Mutating a nanobody against a Knr4/Smi1-like domain-containing protein from Bacillales

Target sequence: MDWYKRISKIVPPNEFVLSNPVIVGEQVDEDISSHWFIVGHDGNGDYISIDLHQERSGKCYDSFWDRHGVLGDCPVIAKSFTELLNQLVKNKGERWYWLKEDFESLGDAYDDIVENESLR

Starting nanobody (numbered sequentially, like the target): QVQLQESGGGLVQAGGSLRLSCAASERDSDTYVRGWFRQGPGKEREFAAAINLIYGLGYYADSVKGRFTISRDNDKNTVYLQMNSLKPDDTAVYYCAAKVRGNYRGRLEPEYFAYWGQGTQVTVSS

Modelled complex:
């Protein structure tokens, strides 16, 4: 089994599409992920998303099939699309850079939801 | 802590089907990924299938893709593995496992799964 695939494509901003119709196979309303858009993928079910919600705009997340929408397993991998591109270039496309042991955590996608809300 | 219990194993003829169940002791906010691993005679434990409980997103080892289907019923705290077109090579003890959230650097390696069931034997005769 080959879990450590490289990014096959980074999507330019004019081609961003909603994550959930692609990842989940249907629209998901009123969820933290409802405003996440696909910005990259490996062609095999692992995705990178960007949050275009007004209050979280620009953060990029690990939206792999086992991460997408999962509290505590959905890391923030960049604070902006530009930062994502810089990190990918810096790592020369080798492995997902945020999975490396020297990557300093940027937190989890759910850190911005405040603890007074139940998980969805 | 979640406790996992498998059921549904047994003896089946090649080409047949079985449905495995994995019941969790209770709803657990620390584990959102369930996996099925298997260990055949004289073989190392290997990944078979896994599911994201949030959206029901399944993932499969190449050796079972198209024949096995993983699903979940969150109201019953149970995941299922529907195994069709079974082959003698599918003979194994099948283990249900749960991955604790918060270690995103680990994916489907068995060492990242903290809770394991006792296993259920599946034997496929030719």
């Amino acid at each position: 089994m080959d879990w450590y695939k490289r990014i096959s494509k980074i999507v330019p901003p004019n081609e961003f599409v909603l994550s959930n119709p692609v990842i989940v196979g249907e629209q998901v309303d009123e969820d933290i992920s409802s405003h996440w858009f696909i910005v990259g993928h490996d062609g095999n079910g692992d995705y990178i998303s960007i949050d275009l919600h007004q209050e979280r705009s620009g953060k990029c997340y690990d939206s792999f099939w086992d991460r997408h929408g999962v509290l505590g397993d959905c890391p923030v991998i960049a604070k902006s699309f530009t930062e994502l591109l810089n990190q990918l270039v810096k790592n020369k496309g080798e492995r997902w850079y945020w999975l490396k042991e020297d990557f300093e955590s940027l937190g989890d996608a759910y850190d911005d939801i405040v603890e007074n809300e139940s998980l969805r | 802590q979640v406790q996992l219990q498998e059921s549904g194993g047994g003896l089946v003829q090649a080409g047949g089907s079985l449905r495995l169940s994995c019941a969790a002791s209770e709803r657990d906010s620390d584990t959102y990924v369930r996996g099925w691993f298997r260990q055949g005679p004289g073989k190392e434990r290997e990944f078979a299938a896994a599911i994201n409980l949030i959206y029901g997103l399944g993932y499969y080892a190449d050796s079972v893709k198209g024949r096995f289907t993983i699903s979940r019923d969150n109201d019953k705290n149970t995941v299922y593995l529907q195994m069709n077109s079974l082959k003698p090579d599918d003979t194994a003890v099948y283990y249900c496992a749960a991955k604790v959230r918060g270690n995103y650097r680990g994916r489907l390696e068995p060492e990242y799964f903290a809770y394991w069931g006792q296993g259920t034997q599946v034997t496929v005769s030719s």

All structures and binding changes here were computed by a model that evaluates predicted interfaces, and none was measured.

Step 1. Arg101→Met + Arg105→Ile, both in CDR3, left predicted binding about the same. Position 101 moved from the target's Leu71 to Val70, Gly72 and Asp73. Arg105 had rested on target Leu99 and hydrogen-bonded to the backbone of Lys100 and Phe103, whereas isoleucine met only Glu101. New nonpolar contacts may have offset the lost bonds. The starting design remained the parent sequence.

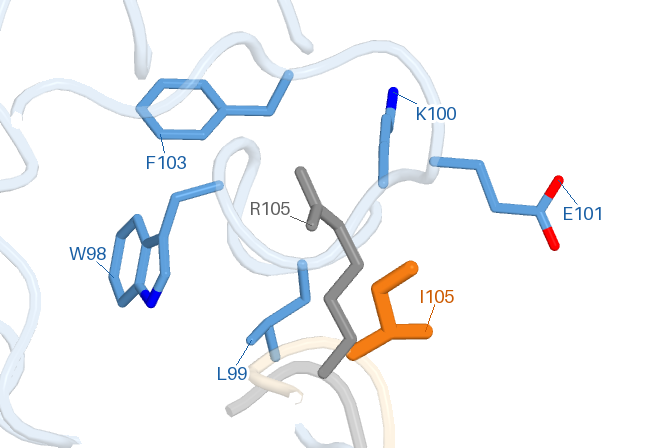
Arg105→Ile near target Leu99, Lys100, Glu101 and Phe103, with the old side chain gray, the new one orange and target residues blue. In every panel, a dashed line is a polar contact in that particular model; the description keeps to bonds found in a majority of the models.

Step 2. Val33→Tyr + Ile51→Trp, in CDR1 and CDR2, was predicted to impair binding severely. Both original residues had only grazed the target's Trp65, with Val33 also brushing Asp66. The variant could not be placed reliably on the target, so its contacts were unknown. The larger rings may have crowded the nanobody's own loops. Both mutations were dropped.

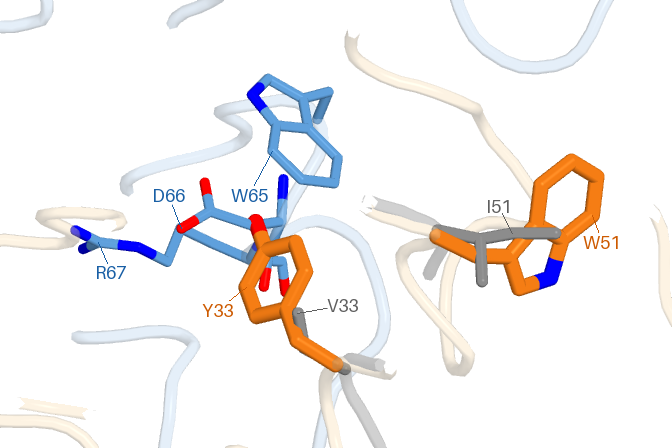
Val33→Tyr + Ile51→Trp laid onto the earlier pose, beside target Trp65, Asp66 and Arg67.

Step 3. Tyr59→Ile + Tyr104→Gln gave a poorer predicted binder. In CDR2, isoleucine kept Tyr59's contact with target Trp65 but lost Trp3. In CDR3, Tyr104 had lain against target Pro75, Trp98 and Leu99, with its backbone bonded to Arg67, while glutamine merely skimmed Arg67. The nanobody's Arg107 also lost its salt bridge to Asp46. Both rings had covered nonpolar surface, so either loss could have been responsible. Neither mutation was kept.

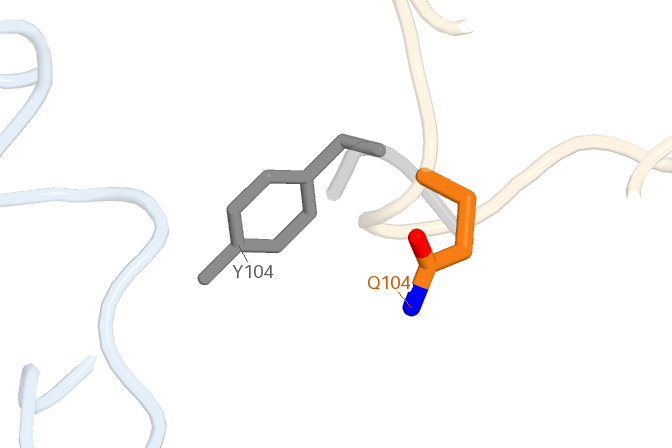
Tyr104→Gln, with the old binder laid onto the new pose and no target residue near enough to draw.

Step 4. With Val33→Tyr alone, computed binding was essentially unchanged. Tyrosine reached further than valine, hydrogen-bonding to the backbone of target Asp66 and Arg67 and touching Val70. However, the nanobody's Ala50 and Asn52 lost hold of Trp65, which may have cancelled the gain. This pointed to Ile51→Trp, alone or in combination, as the trouble in step 2. The parent sequence stayed the same.

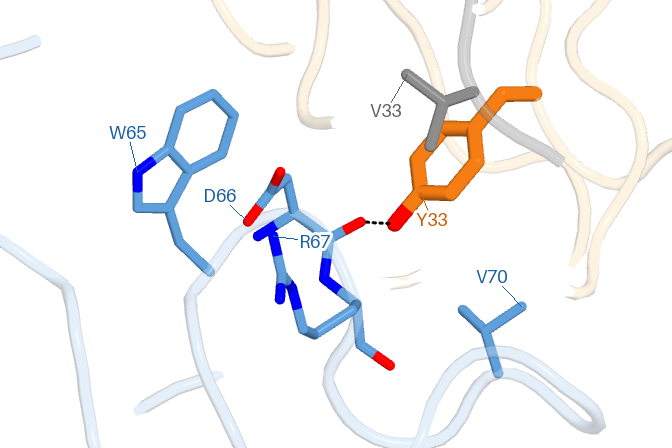
Val33→Tyr with target Trp65, Asp66, Arg67 and Val70.

Step 5. Tyr55→Arg + Arg105→Pro was predicted to diminish binding. CDR2's Tyr55 had leaned on target Val24 and His68 and bonded to Asp31 and Ser33. Arginine instead formed a salt bridge with Asp31 and hydrogen bonds to the target's Tyr110 and His68–Gly69 backbone. Pro105 still touched target Leu99 but lacked the old arginine's hydrogen bonds. The pose shifted, and the nanobody's Asn103 and Tyr104 lost backbone bonds, perhaps because proline constrained CDR3. The pair was discarded.

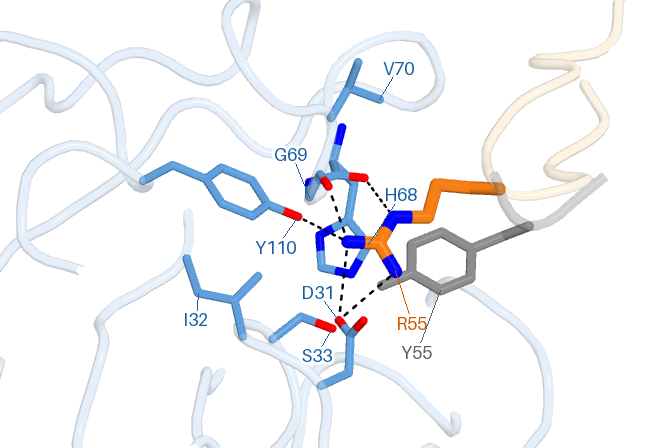
Tyr55→Arg among target Asp31, Ser33, His68, Gly69 and Tyr110.

Step 6. Computed binding went down with Arg107→Trp. This CDR3 arginine had lain against target Trp3 and Phe64 and formed salt bridges with Asp46 and Asp66. Tryptophan made no lasting contact. The site appeared to suit a long, flexible side chain with a positive tip, despite the target's Arg67 nearby. Arg107 was retained.

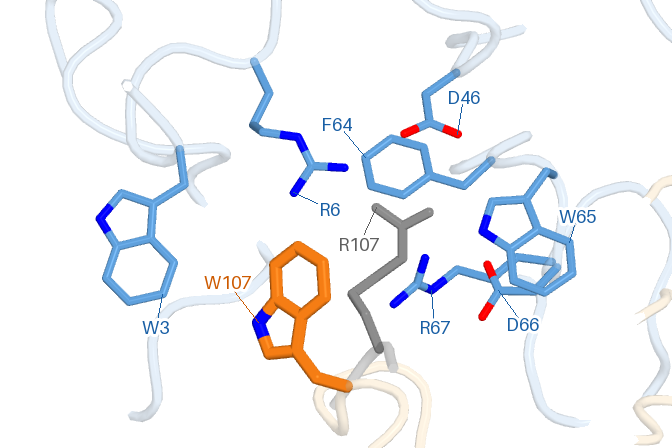
Arg107→Trp near target Trp3, Asp46, Phe64, Asp66 and Arg67.

Step 7. Tyr32→Trp + Leu108→Gln made little difference to predicted binding. In CDR1, tryptophan touched target Val70 just as tyrosine had. In CDR3, glutamine gave up leucine's contacts with target Trp3 and Trp65, but the neighboring Arg107 picked up Trp65 and Arg67, possibly compensating. The parent sequence was unchanged.

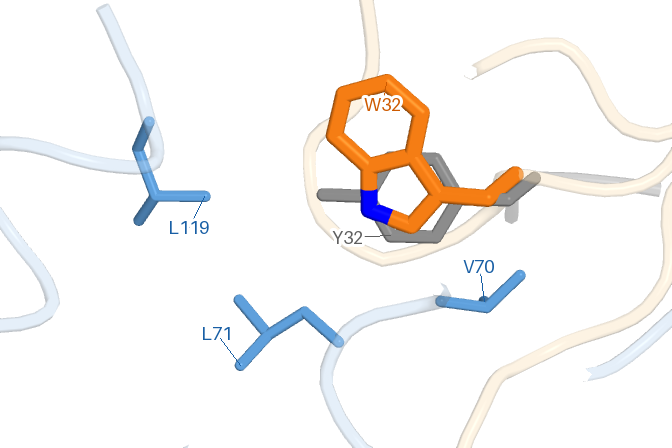
Tyr32→Trp with target Val70, Leu71 and Leu119.

Step 8. Leu57→Arg, in CDR2, was predicted to improve binding. Leucine had rested on target Trp65, while arginine reached a helical stretch and hydrogen-bonded to the backbone of Ile23. Its length and hydrogen-bond donors probably suited an exposed carbonyl there. The nanobody's Tyr55 also gained a bond to the His68 backbone, although Asn103 and Glu109 each lost a bond. This variant became the parent sequence.

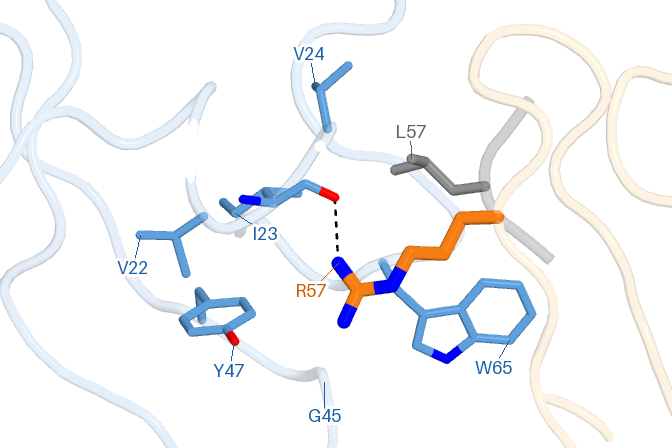
Leu57→Arg near target Val22, Ile23, Val24 and Trp65.

Step 9. Predicted binding was far weaker with Tyr104→Asn + Arg107→Met, and no dependable pose emerged. The mutations removed both the ring that had covered target Pro75, Trp98 and Leu99 and the charge that had paired with Asp46 and Asp66. CDR3 had plausibly lost its main anchors, in line with steps 3 and 6. Neither mutation was carried forward.

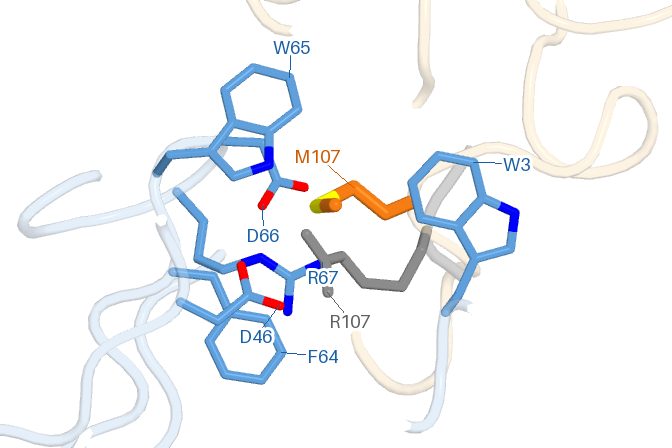
Arg107→Met laid onto the earlier pose, near target Trp3, Asp46, Phe64 and Asp66.

Step 10. Val33→Pro + Ile51→Leu made a much poorer predicted binder. In the parent sequence, Val33 touched target Asp66 and Ile51 hardly reached Trp65. The variant's placement was too uncertain to read, and such modest contacts did not explain the drop. Proline may have distorted the end of CDR1, or the loop structure may have depended on isoleucine's shape at 51. The pair was rejected.

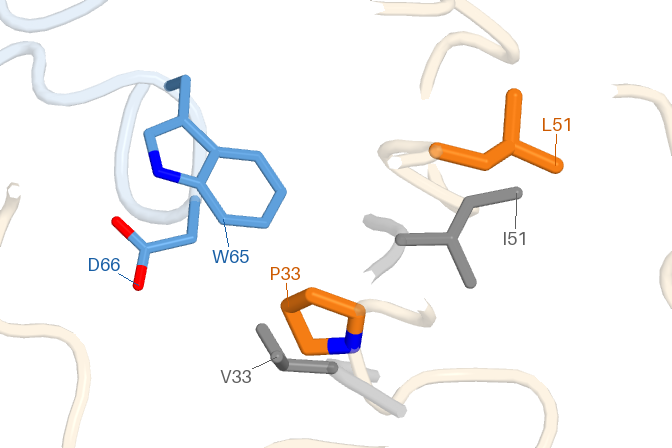
Val33→Pro + Ile51→Leu with target Trp65 and Asp66.

Step 11. Tyr104→Trp + Gly106→Thr, both in CDR3, was predicted to boost binding. Tryptophan kept the contacts with target Pro75 and Trp98 and exchanged Leu99 for Phe103. Both positions preserved their backbone bonds to target Arg67. The nanobody's Arg107 and Glu109 gained contacts with Tyr4, while Lys99 lost its salt bridge to Asp66. The broader ring may have filled the nonpolar patch better, and threonine may have steadied the loop, but neither was tested alone. Both joined Arg57 in the parent sequence.

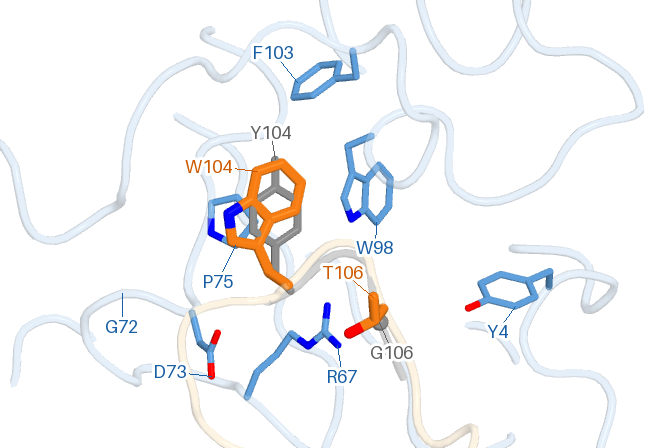
Tyr104→Trp + Gly106→Thr among target Arg67, Pro75, Trp98 and Phe103.

Step 12. Arg101→Leu sent computed binding sharply down. Arginine had hydrogen-bonded to the backbone of target Leu71, whereas leucine sat against the charged Asp73. The nanobody's Glu109 also lost its hold on Trp3 and Tyr4. Methionine had been tolerated in step 1, in another background and with a second mutation, so leucine's shorter, branched shape may have mattered more than the lost charge. Arg101 stayed.

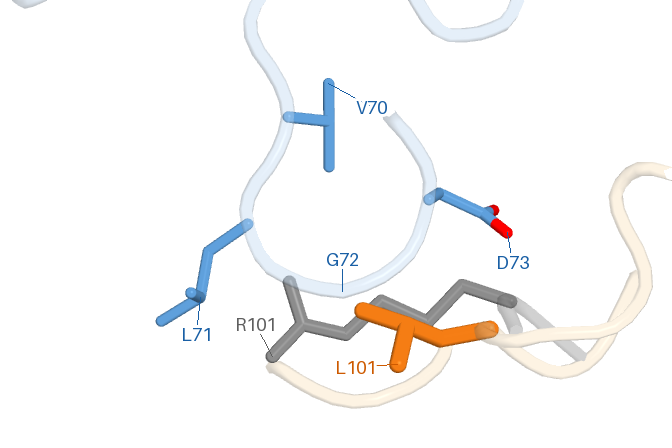
Arg101→Leu beside target Val70, Leu71, Gly72 and Asp73.

Step 13. Lys99→Ile, at the base of CDR3, was predicted to impair binding greatly. Lysine's only notable interaction had been a seemingly unfavorable approach to target Arg67, and isoleucine held no stable contact, so direct contacts did not explain the result. The effect may have been indirect, since the nanobody's Tyr32 lost Asp66 and Arg67 and its framework Phe47 lost Trp3. Lys99 was kept.

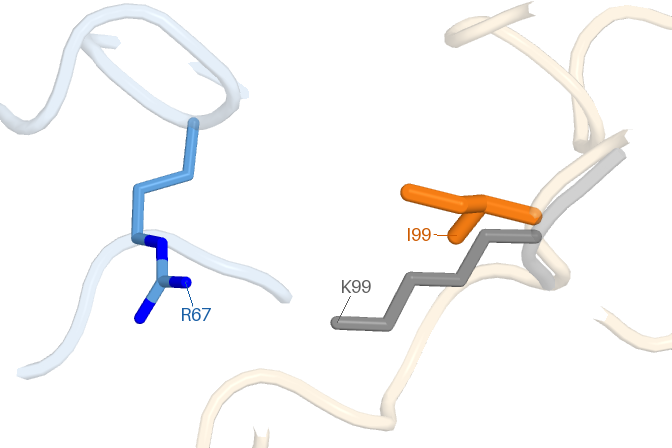
Lys99→Ile near target Arg67.

Step 14. Leu108→Met + Glu109→Ile, in CDR3, resulted in much weaker predicted binding. Methionine kept leucine's contacts with target Trp3 and Trp65 and added Asp66. Glu109 had lain along target Trp3 and Tyr4 and hydrogen-bonded to Tyr4, but isoleucine only brushed Trp3. The nanobody's Phe47 lost Met1, and Arg107 lost its salt bridge to Asp66. A looser grip on the target's N-terminus was a plausible cause, though the mutations were not separated. Both were dropped.

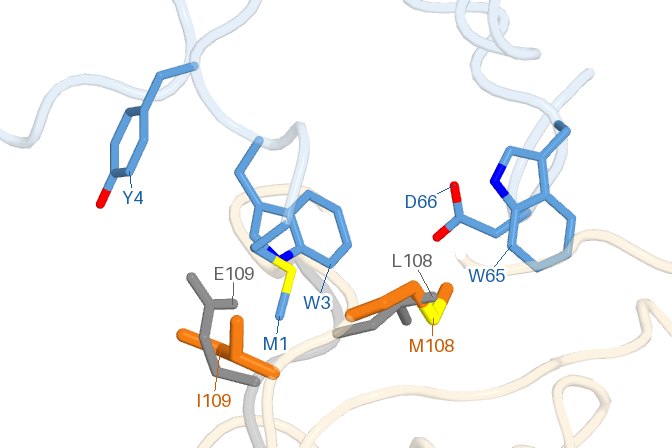
Leu108→Met + Glu109→Ile with target Trp3, Tyr4, Trp65 and Asp66.

Step 15. Computed binding fell steeply with Tyr55→Asp + Trp104→Met, and the variant had no trustworthy pose. Tyr55 had covered target Val24 and His68, and Trp104 had covered Pro75, Trp98 and Phe103. A short acid and a flexible methionine probably could not replace those broad rings, though their separate effects were unknown. The parent sequence was retained.

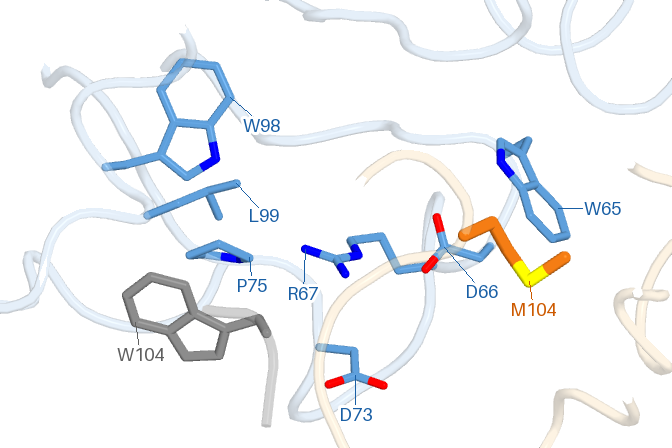
Trp104→Met laid onto the earlier pose, near target Arg67, Pro75, Trp98 and Leu99.

The best design was that of step 11, carrying Leu57→Arg + Tyr104→Trp + Gly106→Thr. It was a far better predicted binder than the starting nanobody, and its interface was modelled with moderate confidence.

Final sequence: QVQLQESGGGLVQAGGSLRLSCAASERDSDTYVRGWFRQGPGKEREFAAAINLIYGRGYYADSVKGRFTISRDNDKNTVYLQMNSLKPDDTAVYYCAAKVRGNWRTRLEPEYFAYWGQGTQVTVSS

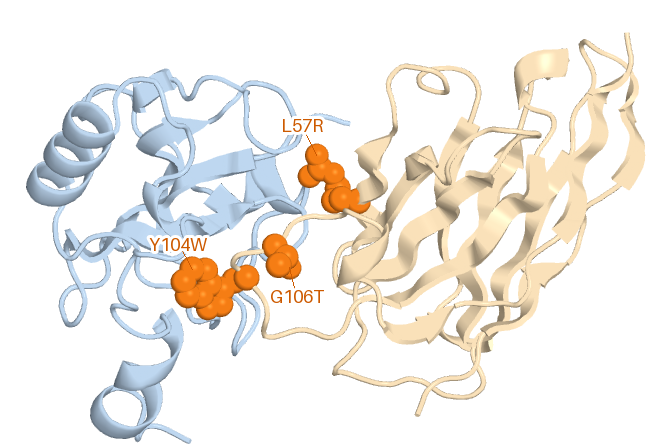
The whole final complex, with the target pale blue, the nanobody pale orange and the side chains that differ from the start as orange spheres.

Against this target, the predictions favored an interface carried largely by CDR3. They favored a large aromatic at nanobody position 104 for the target's Pro75, Trp98 and Phe103, with tryptophan there and threonine at 106 doing best. Arginine at 107 paired with target Asp46 and Asp66, and glutamate at 109 bonded to Tyr4. In CDR2, they favored arginine at 57 to reach the target's Val22–Ile23 backbone. The best design also kept tyrosines at 55 and 59, against target Val24 and His68 and against Trp3 and Trp65 respectively, though neither was tested alone.

The clearest mutations to avoid were Lys99→Ile, Arg101→Leu and Arg107→Trp, each predicted to weaken binding by itself. The predictions also disfavored every pair that removed the ring at 104, replaced Ile51 or replaced Glu109, so even a residue with little target contact was not necessarily free to change.